# Fitting a nanobody to a YwqK family antitoxin

The surface this nanobody covered was a stretch of beta strands and neighbouring loops on our target, a bacterial YwqK family antitoxin. It offered aromatic rings and aliphatic side chains, mixed with polar and charged groups. Every structure here came from a model, and every outcome was a prediction drawn from those modelled interfaces, with nothing measured.

The target: MEINKVYGTLDGSWTKWYADGKKEEEGKYKGGIKVGTWSRFSMAGTIVEEWNYDTKGRNLYEITYYDNGTVKEYRVFFSKTIQEYNVDGSIKGDKIPFN

The starting nanobody: QVQLVESGGGLVQAGGSLRLSCAASGSTLSTKDVGWYRQAPGKQRELVAAIFPHDVPAYADSVKGRFTLSRDNAKNTVYLQMNSLKPEDTAVYYCNVINRDDYWGQGTQVTVSS

Predicted structure:
């Protein structure tokens, strides 16, 4: 699959595109390191995943979404927990610890 | 540009409590991910507590169970309740919007005596 690489700097906004010109992934670099909020989108343009890096490039959280845009899974690296959700936004089970 | 002012620090004996305040002007904190950071002398600033997207609170292992975040939207303020304080909690405490490193307030000094 051909991907039109967008000229992104190692310091500033970065975007990856599907062949049809819709955004596939976007985020920011600072000093060659991923920082801030990063997002991945479906070919239909809906949010699929959102994750975040602190200013030192450490992962803070990762969120995956249902097709309707509600949270499906919320992984927090800072507190080492995972929370799952039902498609209606309600909590699905207990918060799960991880290492 | 949201401006954040930290307050509520002080000198306290080990085992004591303090409540820090992070008051905002310019824009509402209810739409922002906000974190409390601390920096001890000679150490890097570290995140100790945060409110992440969808209003999810999180705490560093070193403070979990002792520190509690709360948000008062009417006062545009985020609080950090610090209980069971230890000498190793001694630091300057800062609040900030998560992922912002081009602005820091003066912070508020917390000193925990043994």

Numbering ran sequentially along each chain, without an antibody scheme. At first, the binder's CDR2 lay across target Tyr61, Tyr65, Tyr74 and Val76, its framework met target Phe78 and Ser79, and its CDR3 reached target Asn52 and Thr55. Each trial made swaps in the binder and was compared with the current lead, initially this design.

## His54 to Phe, Tyr59 to Arg

This pair underperformed in silico. In CDR2, Phe54 traded histidine's hydrogen bond to target Tyr65 for packing against Ile63 and Tyr65, while position 59 only grazed the target either way. The contacts did not reveal which swap was costly.

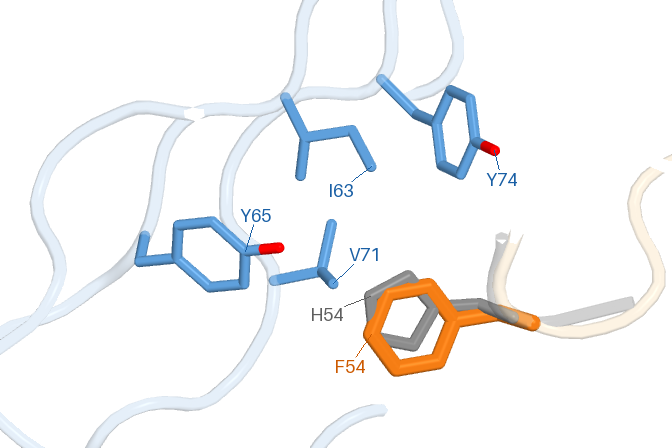
His54 to Phe beside target Ile63, Tyr65 and Val71, with the old side chain gray, the new one orange and target residues blue. Here and below, any dashes link polar atoms that lie close in one sampled model; the text goes by what most predictions agree on, which may be fewer bonds.

## Phe52 to His, Pro53 to Ala

We got a much weaker predicted binder, with no reliable pose. Phe52 had rested on target Leu60, Tyr61, Val76 and Phe78, and Pro53 on Tyr61. Polar histidine may have suited that greasy patch poorly.

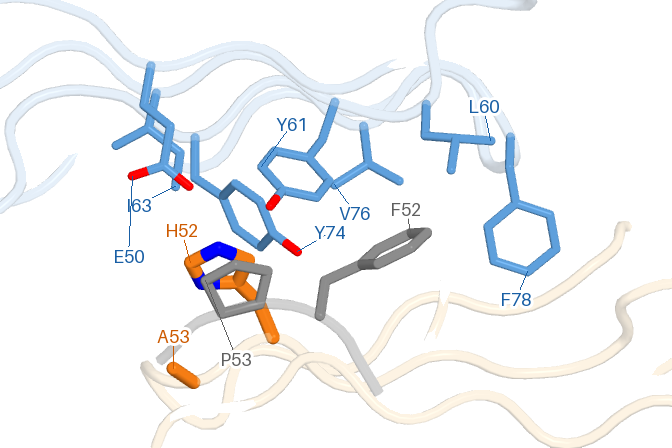
Phe52 to His and Pro53 to Ala near target Leu60, Tyr61, Val76 and Phe78.

## Val56 to Ala, Asn99 to Trp

This design underperformed badly in silico and could not be placed confidently. Val56 had touched target Tyr74, and CDR3's Asn99 had hydrogen-bonded to target Asn52. Lost packing or a bulky ring at a polar site could have been responsible.

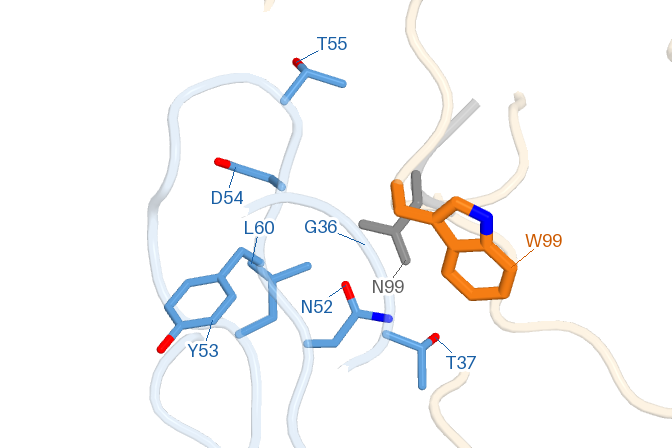
Asn99 to Trp near target Asn52, Tyr53 and Thr55.

## Pro53 to Ala, Val56 to Tyr

The result was expected to be a stronger binder and became the current lead. Ala53 preserved proline's contacts, while Tyr56 reached beyond target Tyr74 to Val76 and Gln83, plausibly covering more surface. In CDR1, Asp33 gained a hydrogen bond to target Tyr61, though binder Asn99 lost its bond.

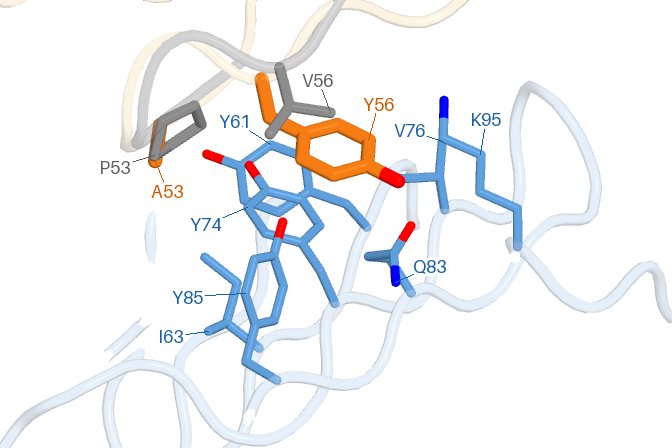
Val56 to Tyr and Pro53 to Ala with target Tyr61, Tyr74, Val76 and Gln83.

## Ala50 to Ile, Arg100 to Phe

These swaps underperformed heavily in silico. Ile50 newly touched target Tyr61 and Phe78, and Phe100 found no stable partner. But binder residues 33, 52 and 53 lost packing, and Asp33 sat near the like charge of target Glu50. Added bulk may have shifted the fit.

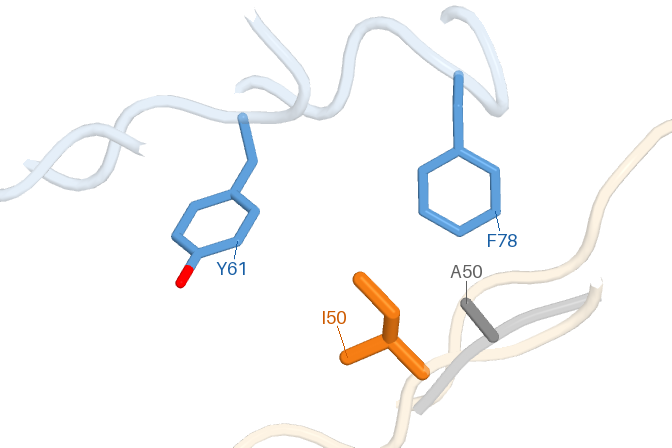
Ala50 to Ile beside target Tyr61 and Phe78.

## Ala53 to Lys, His54 to Phe

This combination outperformed in silico and took over as the current lead. Lys53 formed a salt bridge with target Glu50 and kept the backbone hydrogen bond to Tyr74. Phe54 settled on target Ile63, Tyr65 and Val71. Since Phe54 had also appeared in an earlier loss, its value probably depended on its companions.

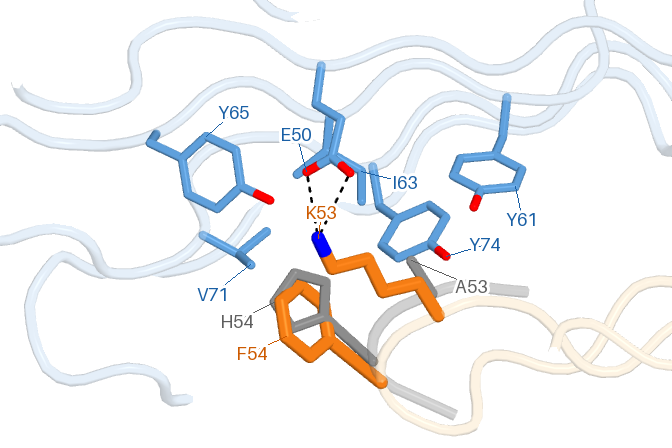
Ala53 to Lys and His54 to Phe with target Glu50, Ile63, Tyr65 and Val71.

## Tyr56 to Leu, Asp101 to Asn

A far weaker binder was expected here. Leu56 no longer reached target Val76, and Asn101 in CDR3 lacked aspartate's hydrogen bond to target Thr55. Binder Lys53 also lost its backbone bond to target Tyr74, and new backbone bonds elsewhere apparently did not compensate.

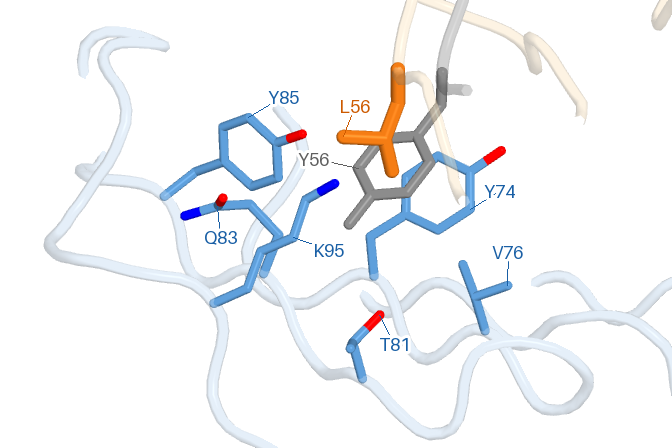
Tyr56 to Leu near target Tyr74, Val76 and Gln83.

## Lys53 to Ala, Tyr56 to Val

Going back to these earlier residues underperformed sharply in silico. Ala53 gave up the salt bridge to target Glu50 and packing on Tyr61, and Val56 retained only target Tyr74. Both side chains had shortened, so reach probably mattered, though their shares could not be separated.

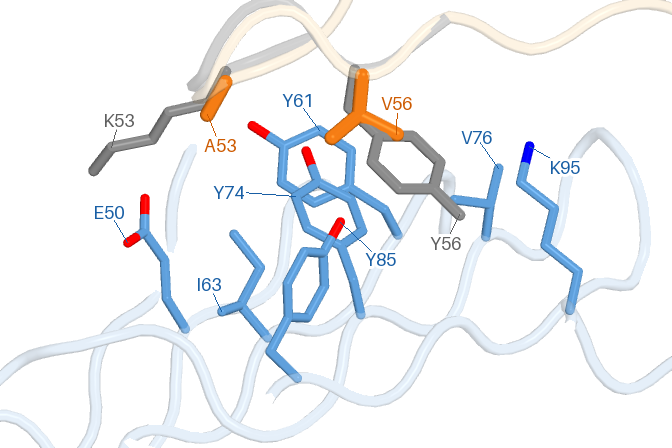
Lys53 to Ala and Tyr56 to Val with target Glu50, Tyr61, Tyr74 and Val76.

## Phe54 to Met, Asp101 to Thr

Again the design was expected to be a much weaker binder. Met54 held target Val71 but let go of Ile63 and Tyr65, perhaps because a flexible chain covered them less well than a ring. Thr101 only brushed target Thr55.

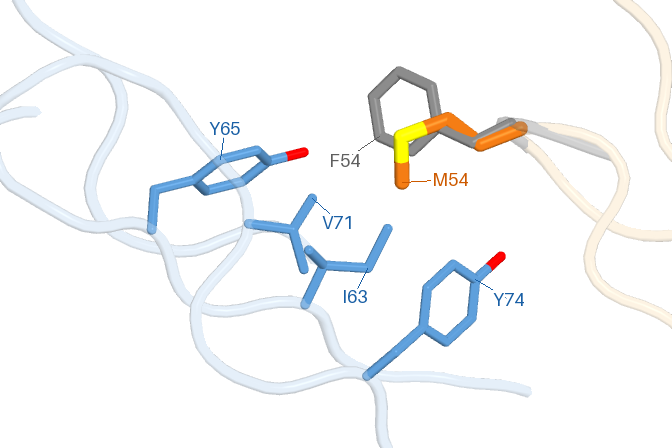
Phe54 to Met beside target Ile63, Tyr65 and Val71.

## Phe52 to His, Tyr56 to Ser

This pair underperformed severely in silico, leaving no trustworthy pose. The old rings had covered target Tyr61, Tyr74, Val76 and Gln83. Smaller, more polar replacements presumably offered that largely hydrophobic surface too little.

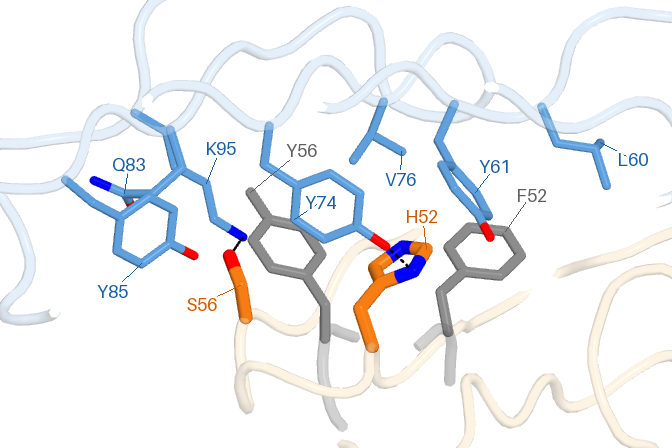
Tyr56 to Ser and Phe52 to His near target Tyr61, Tyr74 and Val76.

## Tyr59 to Asp, Arg100 to Gly

The design performed about the same in silico, so the current lead stayed. Both positions had only skimmed the target, which probably explained the tolerance. Binder Asp101 also lost contact with target Thr55, at no evident net cost.

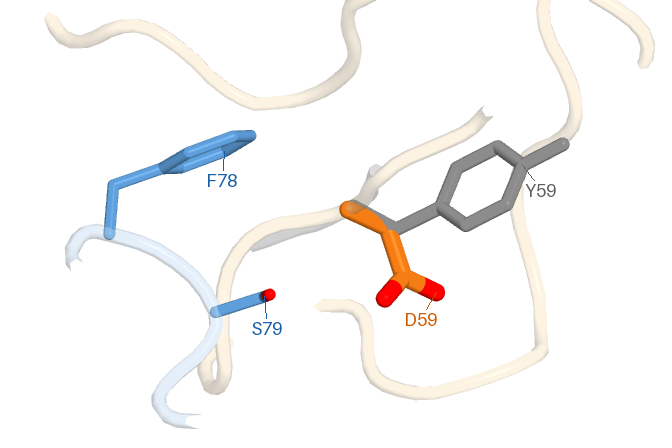
Tyr59 to Asp near target Phe78 and Ser79.

## Phe54 to Val, Tyr59 to Ile

The prediction was a far weaker binder, without a dependable pose. Position 59 had hardly engaged the target, so suspicion fell on valine, probably too short to span target Ile63, Tyr65 and Val71 as Phe54 had.

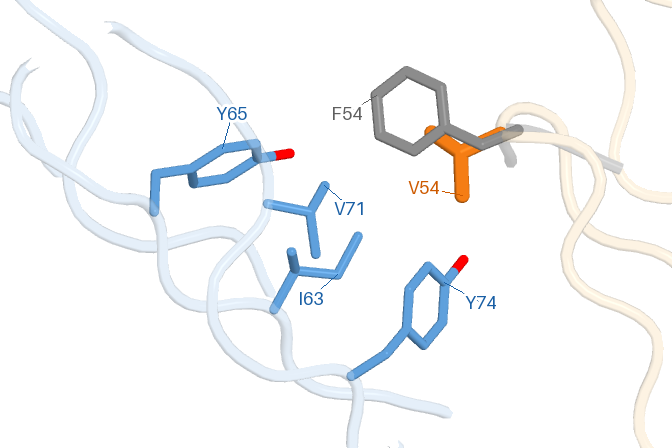
Phe54 to Val beside target Ile63, Tyr65 and Val71.

## Phe52 to Trp, Lys53 to Arg

Though chemically conservative, these swaps underperformed greatly in silico, and no convincing pose emerged. Phe52 had fitted against target Tyr61 and Val76, and Lys53 had paired with target Glu50. Larger neighbours side by side may have overcrowded the site.

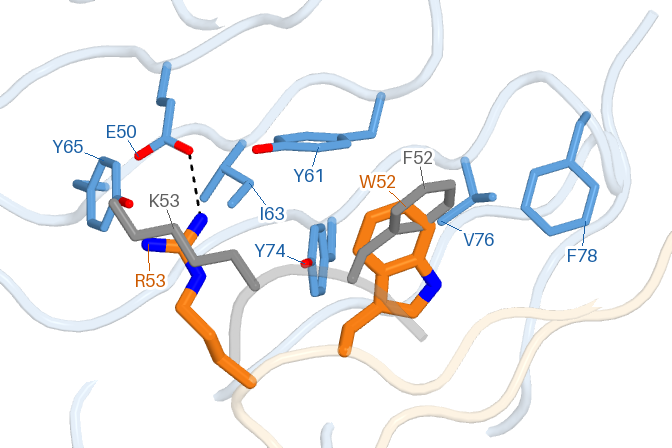
Phe52 to Trp and Lys53 to Arg with target Glu50, Tyr61 and Val76.

## Phe52 to Leu, Pro57 to Ile

This design was expected to be a stronger binder and became the current lead. Leu52 kept the packing on target Tyr61 and Val76. Ile57 made a backbone hydrogen bond to target Lys95, which proline had merely grazed. Binder Ala50 and Ala58 gained contact with target Phe78 and Val76 respectively, suggesting that the pair let CDR2 settle closer.

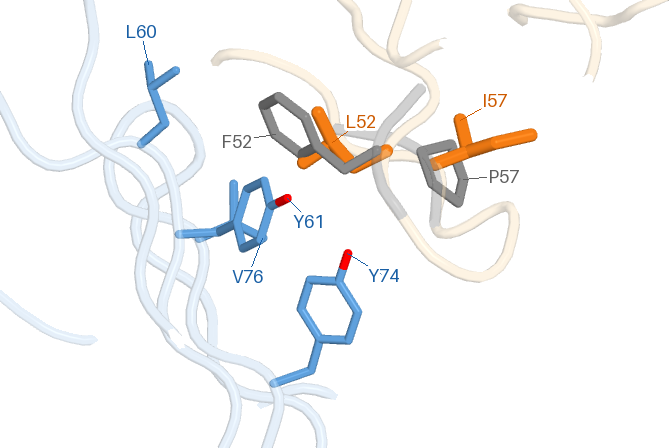
Phe52 to Leu and Pro57 to Ile near target Tyr61, Tyr74 and Val76.

## Phe54 to Leu, Asp101 to Lys

The pair underperformed in silico. Leu54 touched target Tyr74 instead of Ile63, Tyr65 and Val71, so being hydrophobic was apparently not enough. Lys101 lacked the hydrogen bond to target Thr55, and binder Asp33 lost its bond to target Tyr61.

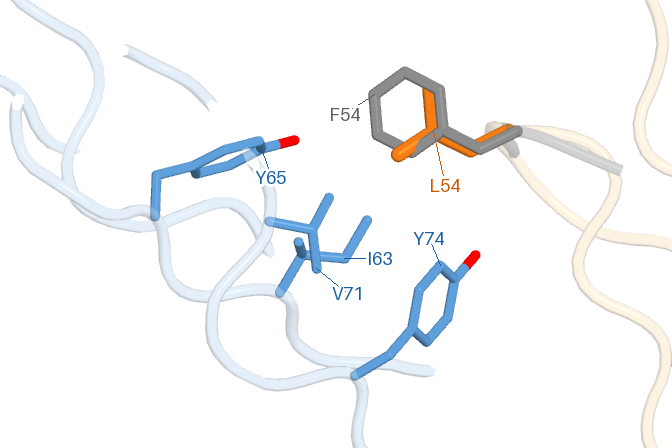
Phe54 to Leu among target Ile63, Tyr65, Val71 and Tyr74.

## Phe54 to Met, Tyr56 to His

A weaker binder was expected from these swaps. Met54 touched target Val71 and Tyr74 but missed Ile63 and Tyr65, while His56 kept only target Tyr74. Each covered less than the ring it replaced, a likely reason for the decline.

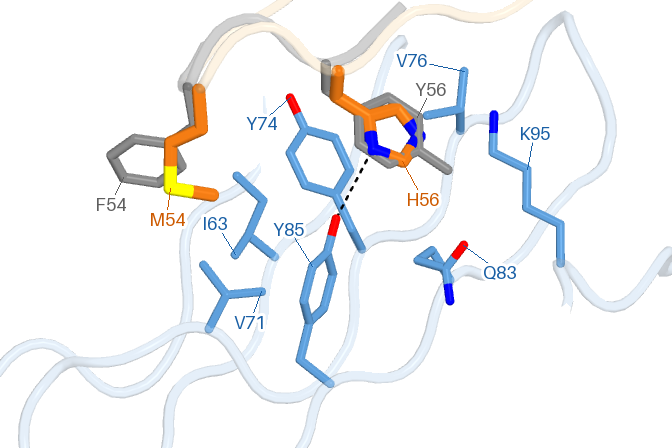
Tyr56 to His and Phe54 to Met with target Ile63, Val71, Tyr74 and Val76.

## What this target wanted

The best design carried Leu52, Lys53, Phe54, Tyr56 and Ile57, all in CDR2. It far outperformed the start in silico, with a confidently modelled interface.

Its sequence: QVQLVESGGGLVQAGGSLRLSCAASGSTLSTKDVGWYRQAPGKQRELVAAILKFDYIAYADSVKGRFTLSRDNAKNTVYLQMNSLKPEDTAVYYCNVINRDDYWGQGTQVTVSS

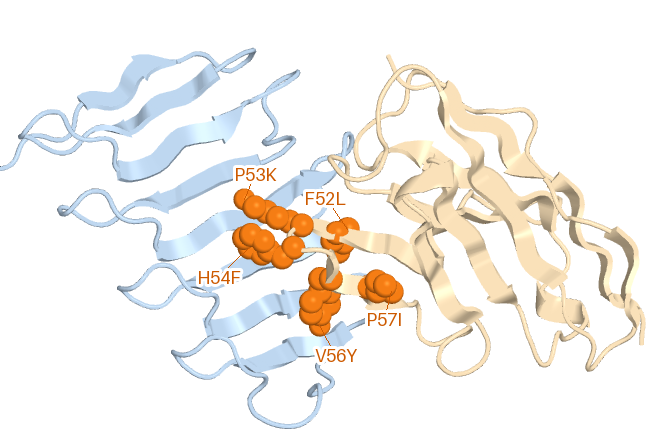
The whole final complex, with the target pale blue, the binder pale orange and side chains differing from the start as orange spheres.

The swaps came in pairs, so the lessons remained inferences. The predictions favored a medium-sized hydrophobic side chain at binder position 52, against target Tyr61 and Val76, and lysine at 53, facing target Glu50. They favored phenylalanine at 54, over target Ile63, Tyr65 and Val71, and tyrosine at 56, across target Tyr74, Val76 and Gln83. Isoleucine at 57 accompanied a backbone bond to target Lys95.

Around that core, binder Leu47 and alanines 50, 58 and 60 cradled target Phe78. Binder Asp33, Lys64, Asn99 and Asp101 supplied hydrogen bonds to target Tyr61, Ser79, Asn52 and Thr55 respectively, while positions 59 and 100 contributed little contact.

The predictions argued against histidine or tryptophan at binder position 52, aliphatic replacements at 54 and smaller side chains at 56. More tentatively, they discouraged added bulk at 50 or 99, arginine at 53 and replacing Asp101.